User: The target is a peptidylprolyl isomerase from Dothideomycetes, and the binder is an antibody Fv. What is the site like?

Target: MGVEKQTINPGNGADKPKKGDDVTMEYTGYLFDSSAKDNKGKKFDSSVGRADFITKIGLGRVIKGWDEGILGNASQEGMSLGEKATLTISSDYGYGSRGFPGHIPPNSSLVFDVELKAINGKTA

Starting Fv: VH: QVQLVQSGAEVKKPGASVKVSCKAFGYEFDFGLTHWVRQAPGQGLEWVGWIGPDEDVYNYAQKFQGRVTMTRDTSISTAYMELSRLRSDDTAVYYCARMGIMQPYFDIWGQGTMVTVSS VL: DIQMTQSPSSVSASVGDRVTIACRASESVDDRLNWYQQRPGKAPQLLIYADDQLASGVPSRFSGSGSGTDFTLTINSLQPEDFATYYCQQGDIIRWTFGGGTKLEIK

Co-folded model of the target and the binder:
Amino acid sequence: MGVEKQTINPGNGADKPKKGDDVTMEYTGYLFDSSAKDNKGKKFDSSVGRADFITKIGLGRVIKGWDEGILGNASQEGMSLGEKATLTISSDYGYGSRGFPGHIPPNSSLVFDVELKAINGKTA
Amino acid sequence: QVQLVQSGAEVKKPGASVKVSCKAFGYEFDFGLTHWVRQAPGQGLEWVGWIGPDEDVYNYAQKFQGRVTMTRDTSISTAYMELSRLRSDDTAVYYCARMGIMQPYFDIWGQGTMVTVSS
Amino acid sequence: DIQMTQSPSSVSASVGDRVTIACRASESVDDRLNWYQQRPGKAPQLLIYADDQLASGVPSRFSGSGSGTDFTLTINSLQPEDFATYYCQQGDIIRWTFGGGTKLEIK
């Protein structure tokens, strides 16, 4: 239960976001589907082709799997500037039993491809 | 370039129906919600409703229940809003707008479709 | 439905002025308050989301503030292109409501 991060491309290793920082993210979100390639089921959202997503991190402004996946937790390191990763997120760290009507069924696990493109405006 | 392109202006008589289309370009149509918002001449914005990825997943403002139907055709990346039993006070510009799930705001708007209802 | 009340309904100002526009919700809408700009004859455009976050490409002279039920849009040093109508908006997944709008006119 929770979030599991698999690094696809390493970041710079030195610049890591802290609680309350503005992070600039590119992302694509999928429903978890163990029968699909890389567990990536139906795509439900993406920033690709649009402006990158900026949010304060660690403050519950995004799902818990994002807060803990990007900042890290006791079990794994957070992202560093320029890192690309896949976040696999259990439903209680996502949208829970409520889901999101029409896109995310109740109790859905999620897979996100993410890139940390900036921390407080600093780019890699 | 990401954009929403709507069908052209319509002139209708009271009692008729109108169907407005909204085609997405440069954007994956299958995710997020398509909202419809109208604006009567000289008035503010009024939310009409939204439709999700499936036609069974929608929500309409109470004012429009029973008169509005929102549909989509994913094969051509197009959403539709049909308003029936038109009245003169339905005269407005009708906008479509996109909303993502992680980004609950209307970040991409169509250009608007003027619907005029007159005798 | 959540009611959104904007004030003033209109304001006249000059280039270079500082203007504030208020939006009050009938119940708390923390993290869900957005602002849109609509120039005459154009579709609305996102200005601010999540109470205080500038949308991409929005000049720093715009700022959002507030929490709970009371929110403010501030425009510092007005420019000619800022004369438009401004709308606040709230929405959860199900319910979506715009404020009545504030028309900003050149003096």
């Amino acid at each position: 239960m929770g979030v599991e991060k698999q690094t696809i491309n390493p970041g710079n290793g030195a610049d890591k976001p802290k609680k309350g920082d503005d992070v600039t993210m590119e992302y694509t979100g999928y429903l978890f589907d163990s029968s699909a390639k890389d567990n990536k089921g139906k795509k439900f959202d993406s920033s690709v082709g649009r402006a990158d997503f900026i949010t304060k991190i660690g403050l519950g402004r995004v799902i818990k799997g994002w807060d803990e996946g990007i900042l890290g937790n006791a079990s794994q390191e957070g992202m560093s500037l320029g890192e690309k990763a896949t976040l696999t997120i259990s439903s209680d760290y996502g949208y829970g039993s409520r889901g999101f009507p029409g896109h995310i069924p109740p109790n859905s696990s999620l897979v996100f491809d993410v890139e940390l493109k900036a921390i407080n405006g600093k780019t890699a | 370039q990401v954009q929403l392109v709507q069908s052209g202006a319509e002139v209708k008589k009271p009692g008729a129906s109108v169907k407005v289309s909204c085609k997405a370009f440069g954007y994956e149509f299958d995710f997020g919600l398509t909202h419809w918002v109208r604006q009567a001449p000289g008035q503010g914005l009024e939310w009409v409703g939204w439709i999700g990825p499936d036609e069974d997943v929608y929500n309409y403002a109470q004012k429009f229940q029973g008169r509005v139907t929102m549909t989509r055709d994913t094969s051509i990346s197009t959403a539709y809003m049909e308003l029936s039993r038109l009245r003169s006070d339905d005269t407005a510009v009708y906008y479509c707008a996109r909303m993502g799930i992680m980004q609950p705001y209307f970040d991409i708007w169509g250009q608007g479709t003027m619907v005029t209802v007159s005798s | 439905d959540i009611q959104m009340t904007q004030s003033p309904s209109s304001v006249s100002a000059s280039v270079g002025d500082r203007v504030t526009i208020a939006c009050r919700a009938s119940e708390s809408v923390d993290d869900r308050l957005n602002w849109y700009q609509q120039r005459p004859g154009k579709a609305p455009q996102l200005l601010i989301y999540a109470d205080d976050q500038l949308a991409s490409g929005v000049p720093s002279r715009f700022s959002g503030s507030g929490s709970g039920t009371d929110f403010t849009l501030t425009i510092n040093s007005l420019q000619p292109e800022d004369f438009a109508t401004y709308y606040c908006q709230q929405g959860d997944i199900i319910r979506w409501t715009f404020g009545g709008g504030t028309k900003l006119e050149i003096k």

Model: It is an aromatic pocket bordered by target Asp45, Arg50, Arg61 and a loop spanning Phe100 to His103. Numbering is sequential along each chain. All structures, and all verdicts on whether an edit helps, harms or preserves binding, are computed rather than measured.

User: In the model, does VL Gln53 to Arg tighten or loosen the complex?

Model: It loosens the modelled complex. Gln grazes target Asp22, Ile54, Lys56 and Arg61. The variant cannot be placed reliably, so repulsion from those basic residues is only a possibility.

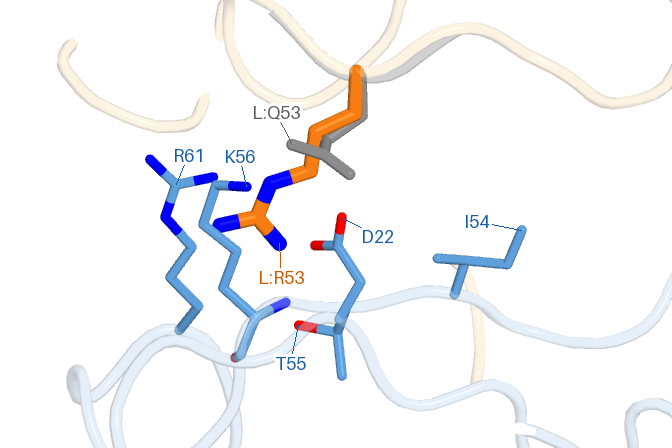
VL Gln53 to Arg near target Lys56 and Arg61, with the old side chain gray, the new orange and target residues blue. Dashes in these pictures mark polar contacts in a single prediction; the text counts only contacts that most of the models share.

User: True or false: VH Ile101 to Tyr with VL Ser56 to Met weakens binding.

Model: True, predicted binding weakens. Ile rests against target Phe44, Asp45, Phe100 and His103, while Ser only brushes target Ala51. Tyr may be too bulky, but with paired edits and no dependable pose, neither can be blamed alone.

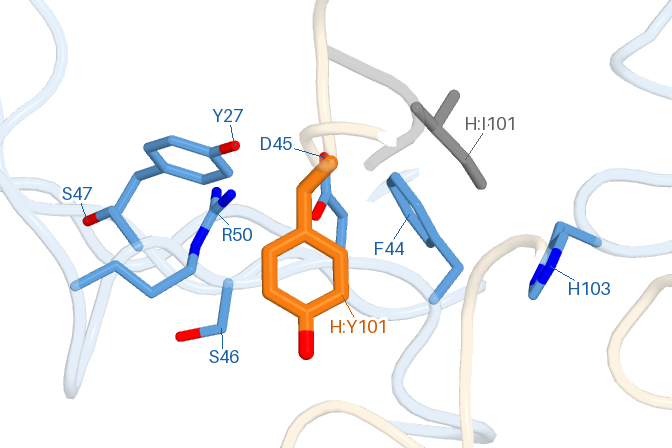
VH Ile101 to Tyr near target Phe44, Asp45 and His103.

User: Would VL Asp52 to Arg make binding worse or better?

Model: Worse, by prediction. Asp forms a salt bridge with target Arg61. The new pose is uncertain, but reversing the charge plausibly turns attraction into repulsion.

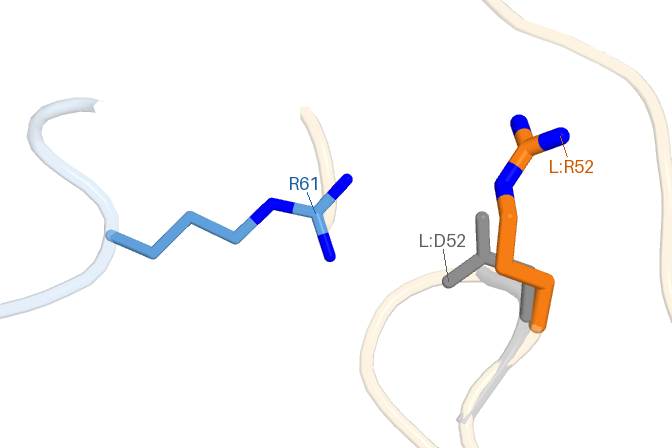
VL Asp52 to Arg beside target Arg61.

User: Does VH Phe31 to Leu tighten or loosen the complex?

Model: It tightens the modelled complex greatly, giving a new parent sequence. Both side chains sit in CDR-H1 against target Lys43 through Ser46. Elsewhere, VL Gln53 settles onto target Ile54, and VH Arg98 loses its salt bridge to target Asp45. The smaller Leu may fit more comfortably, though the contacts do not explain so large a gain.

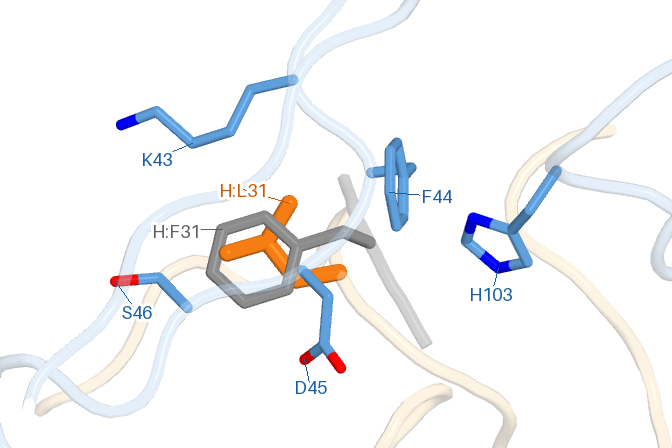
VH Phe31 to Leu beside target Lys43 through Ser46.

User: True or false: VH Asp30 to Gly with VL Asp52 to Leu weakens binding.

Model: True, it is predicted to be far weaker. VH position 30 skims target His103 either way, but Leu gives up the bridge to target Arg61. The pose shifts, and VH Ile101 trades its backbone hydrogen bond to target Asp45 for one to Tyr95. The lost charge pair is a likely contributor, although this trial does not isolate it.

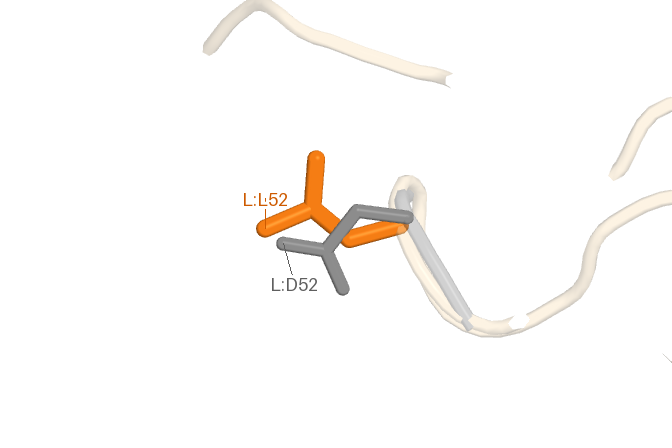
VL Asp52 to Leu, with no target residue near enough to draw.

User: Would VL Gln53 to Asn make binding worse or better?

Model: Worse, in the model. Gln now lies against target Ile54, which Asn hardly reaches. Being one carbon shorter probably costs it that contact.

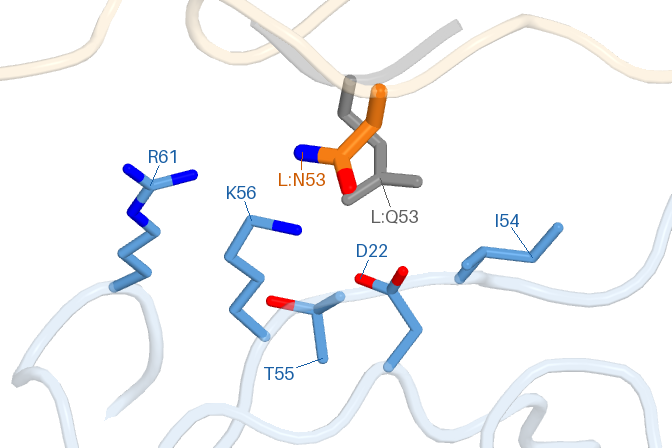
VL Gln53 to Asn near target Asp22, Ile54 and Arg61.

User: Does VH Arg98 to Lys tighten or loosen the complex?

Model: Neither; predicted binding is about the same, so Arg stays. It touches target Arg50 despite their like charges. Lys makes no lasting contact, while VH Tyr27 meets that arginine instead, perhaps evening things out.

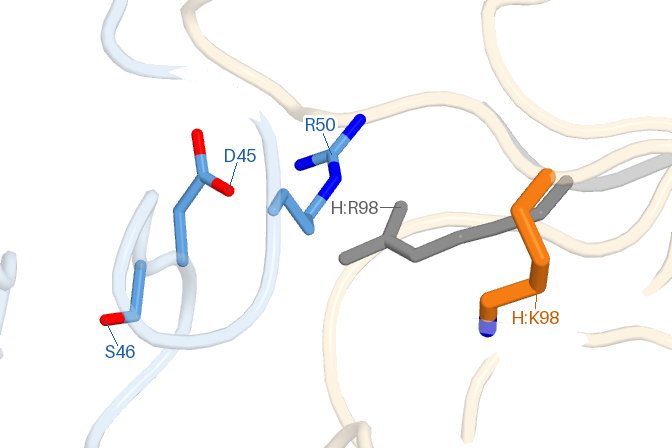
VH Arg98 to Lys near target Asp45 and Arg50.

User: True or false: VH Ile101 to Val weakens binding.

Model: False, predicted binding strengthens, and Val joins the parent sequence. This CDR-H3 residue keeps its contacts with target Phe44, Asp45, Phe100 and His103, including the backbone hydrogen bond to Asp45. Unchanged contacts leave the gain unexplained, though shedding a carbon may ease crowding.

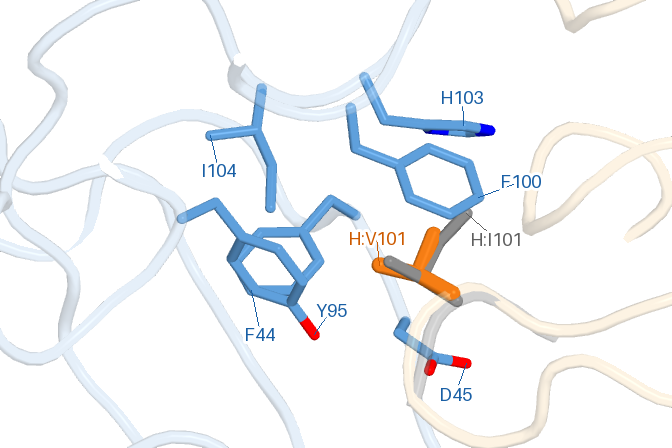
VH Ile101 to Val among target Phe44, Asp45, Phe100 and His103.

User: Would VH Tyr27 to Ile with VH Asp107 to Ser make binding worse or better?

Model: Neither, by prediction, and neither edit is kept. Tyr has no stable contact, and Ile only brushes target Arg50. Ser loses Asp's salt bridge to that arginine, while VH Leu33 and Val101 gain contacts with target His103 and Tyr95. The bridge may be dispensable, or its loss offset.

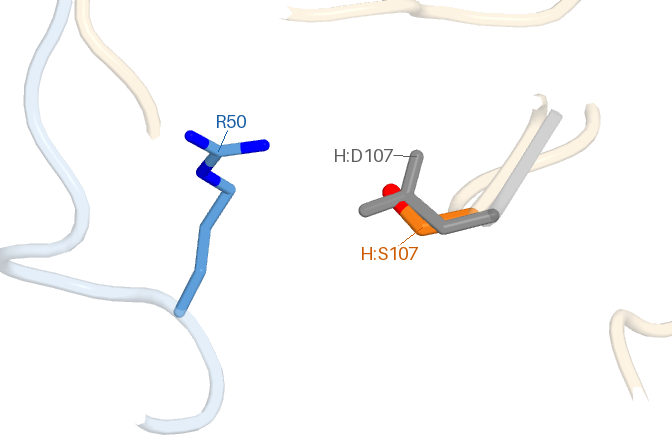
VH Asp107 to Ser near target Arg50.

User: Does VH Met102 to Tyr tighten or loosen the complex?

Model: It loosens the computed complex greatly. Met occupies the pocket of target Tyr27, Val62, Trp66 and Phe112. Tyr adds target Phe53, Ile63 and Tyr95 but loses Phe112, while VH Gly32 and Leu33 lose contacts with target His103 and Phe100. The rigid ring may seat the binder less well than flexible Met, despite its added contacts.

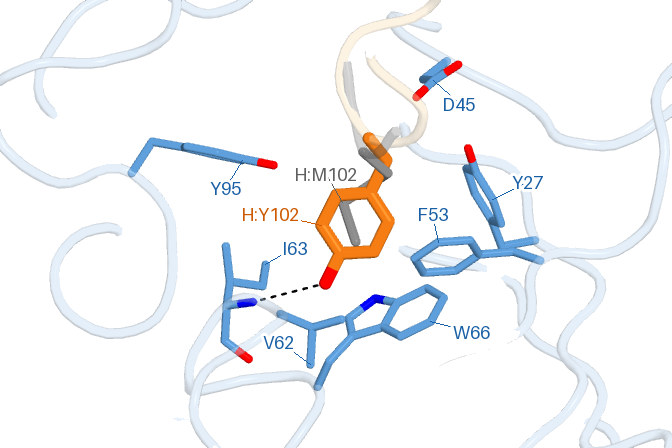
VH Met102 to Tyr among target Tyr27, Val62, Ile63 and Trp66.

User: True or false: VH Pro53 to Ala weakens binding.

Model: False; predicted binding barely shifts, and Pro remains. Its ring in CDR-H2 leans on target Gly102 and His103. Ala instead makes a backbone hydrogen bond to His103, apparently a fair exchange.

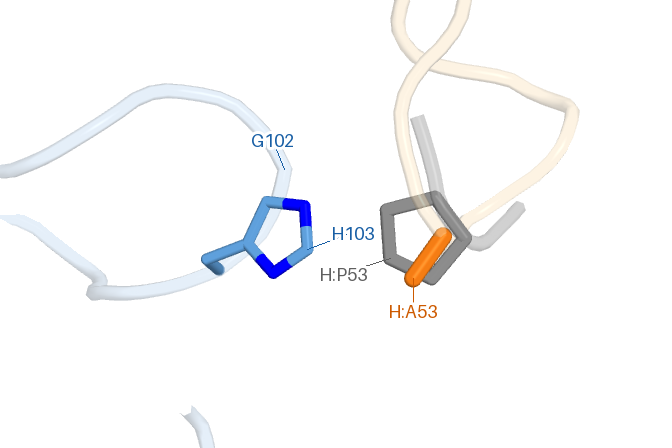
VH Pro53 to Ala beside target Gly102 and His103.

User: Would VH Gly100 to Phe make binding worse or better?

Model: Better, in the model, so Phe enters the parent sequence. Gly scarcely meets the target, whereas Phe lies against target Asp45 and Arg50. The backbone hydrogen bond to target His103 passes from VH Gly32 to Leu31, and VH Asp107 loses its bridge to target Arg50. Aromatic rings pair well with arginine, which may outweigh that loss.

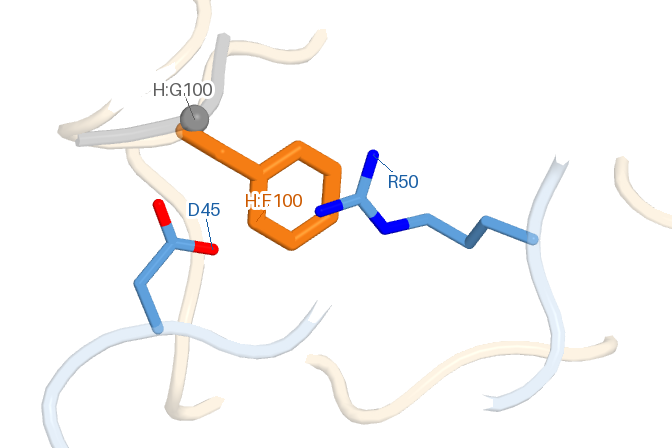
VH Gly100 to Phe beside target Asp45 and Arg50.

User: Do VH Gly32 to Thr and VH Gly52 to Ser together tighten or loosen the complex?

Model: They tighten the modelled complex, and both carry forward. Thr, like Gly, only grazes target His103, while Ser makes a new contact with target Gly102. Ser may fill a small gap, but the credit belongs to the pair.

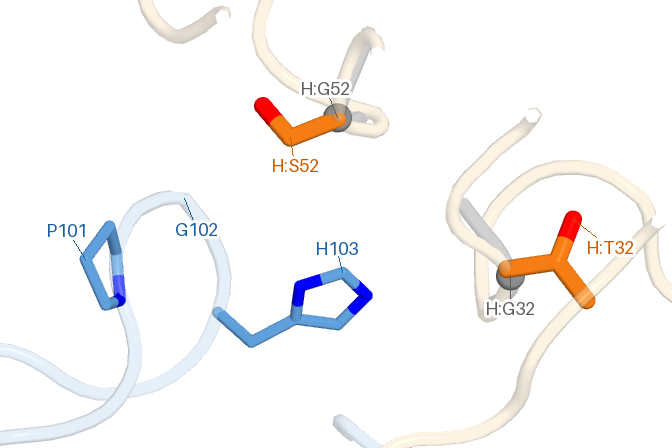
VH Gly52 to Ser and Gly32 to Thr near target Pro101, Gly102 and His103.

User: True or false: VL Asp31 to Gln with VL Asp52 to Glu weakens binding.

Model: True, it is expected to weaken. Both aspartates form salt bridges with target Arg61. Glu keeps its bridge and also touches target Lys56, while Gln substitutes a neutral hydrogen bond. The lost charge or the longer side chains could be responsible.

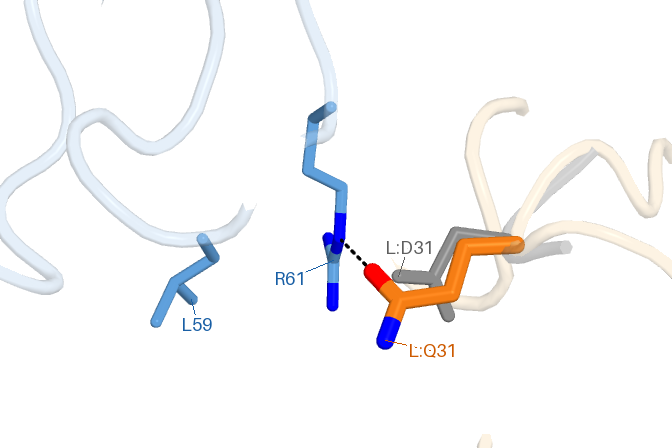
VL Asp31 to Gln near target Leu59 and Arg61.

User: Which design comes out best?

Model: The one carrying VH Leu31, Thr32, Ser52, Phe100 and Val101, with VL unchanged. It is predicted to bind far better than the start, with a confidently modelled interface.

Final Fv: VH: QVQLVQSGAEVKKPGASVKVSCKAFGYEFDLTLTHWVRQAPGQGLEWVGWISPDEDVYNYAQKFQGRVTMTRDTSISTAYMELSRLRSDDTAVYYCARMFVMQPYFDIWGQGTMVTVSS VL: DIQMTQSPSSVSASVGDRVTIACRASESVDDRLNWYQQRPGKAPQLLIYADDQLASGVPSRFSGSGSGTDFTLTINSLQPEDFATYYCQQGDIIRWTFGGGTKLEIK

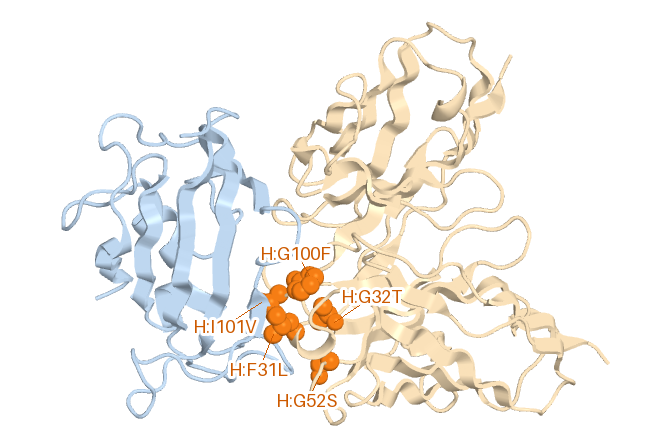
The final complex, target pale blue and binder pale orange, with changed side chains as orange spheres.

User: What does this target want from a binder?

Model: The predictions favor an interface centred on CDR-H3: flexible VH Met102 in the aromatic pocket, compact VH Val101 beside it, and backbone hydrogen bonds from both to target Asp45. Aromatic VH Phe100 meets target Arg50, and polar VH Gln103 hydrogen bonds to target Tyr27 and Arg50.

Around that core, they favor Leu over Phe at VH 31, the VH Thr32 and Ser52 pair, Gln at VL 53, and aspartates at VL 31 and 52 facing target Arg61. They argue against Tyr at VH 102, Arg at VL 52, and Arg or Asn at VL 53. Paired edits suggest, less firmly, avoiding bulk at VH 101 and neutral replacements for those aspartates.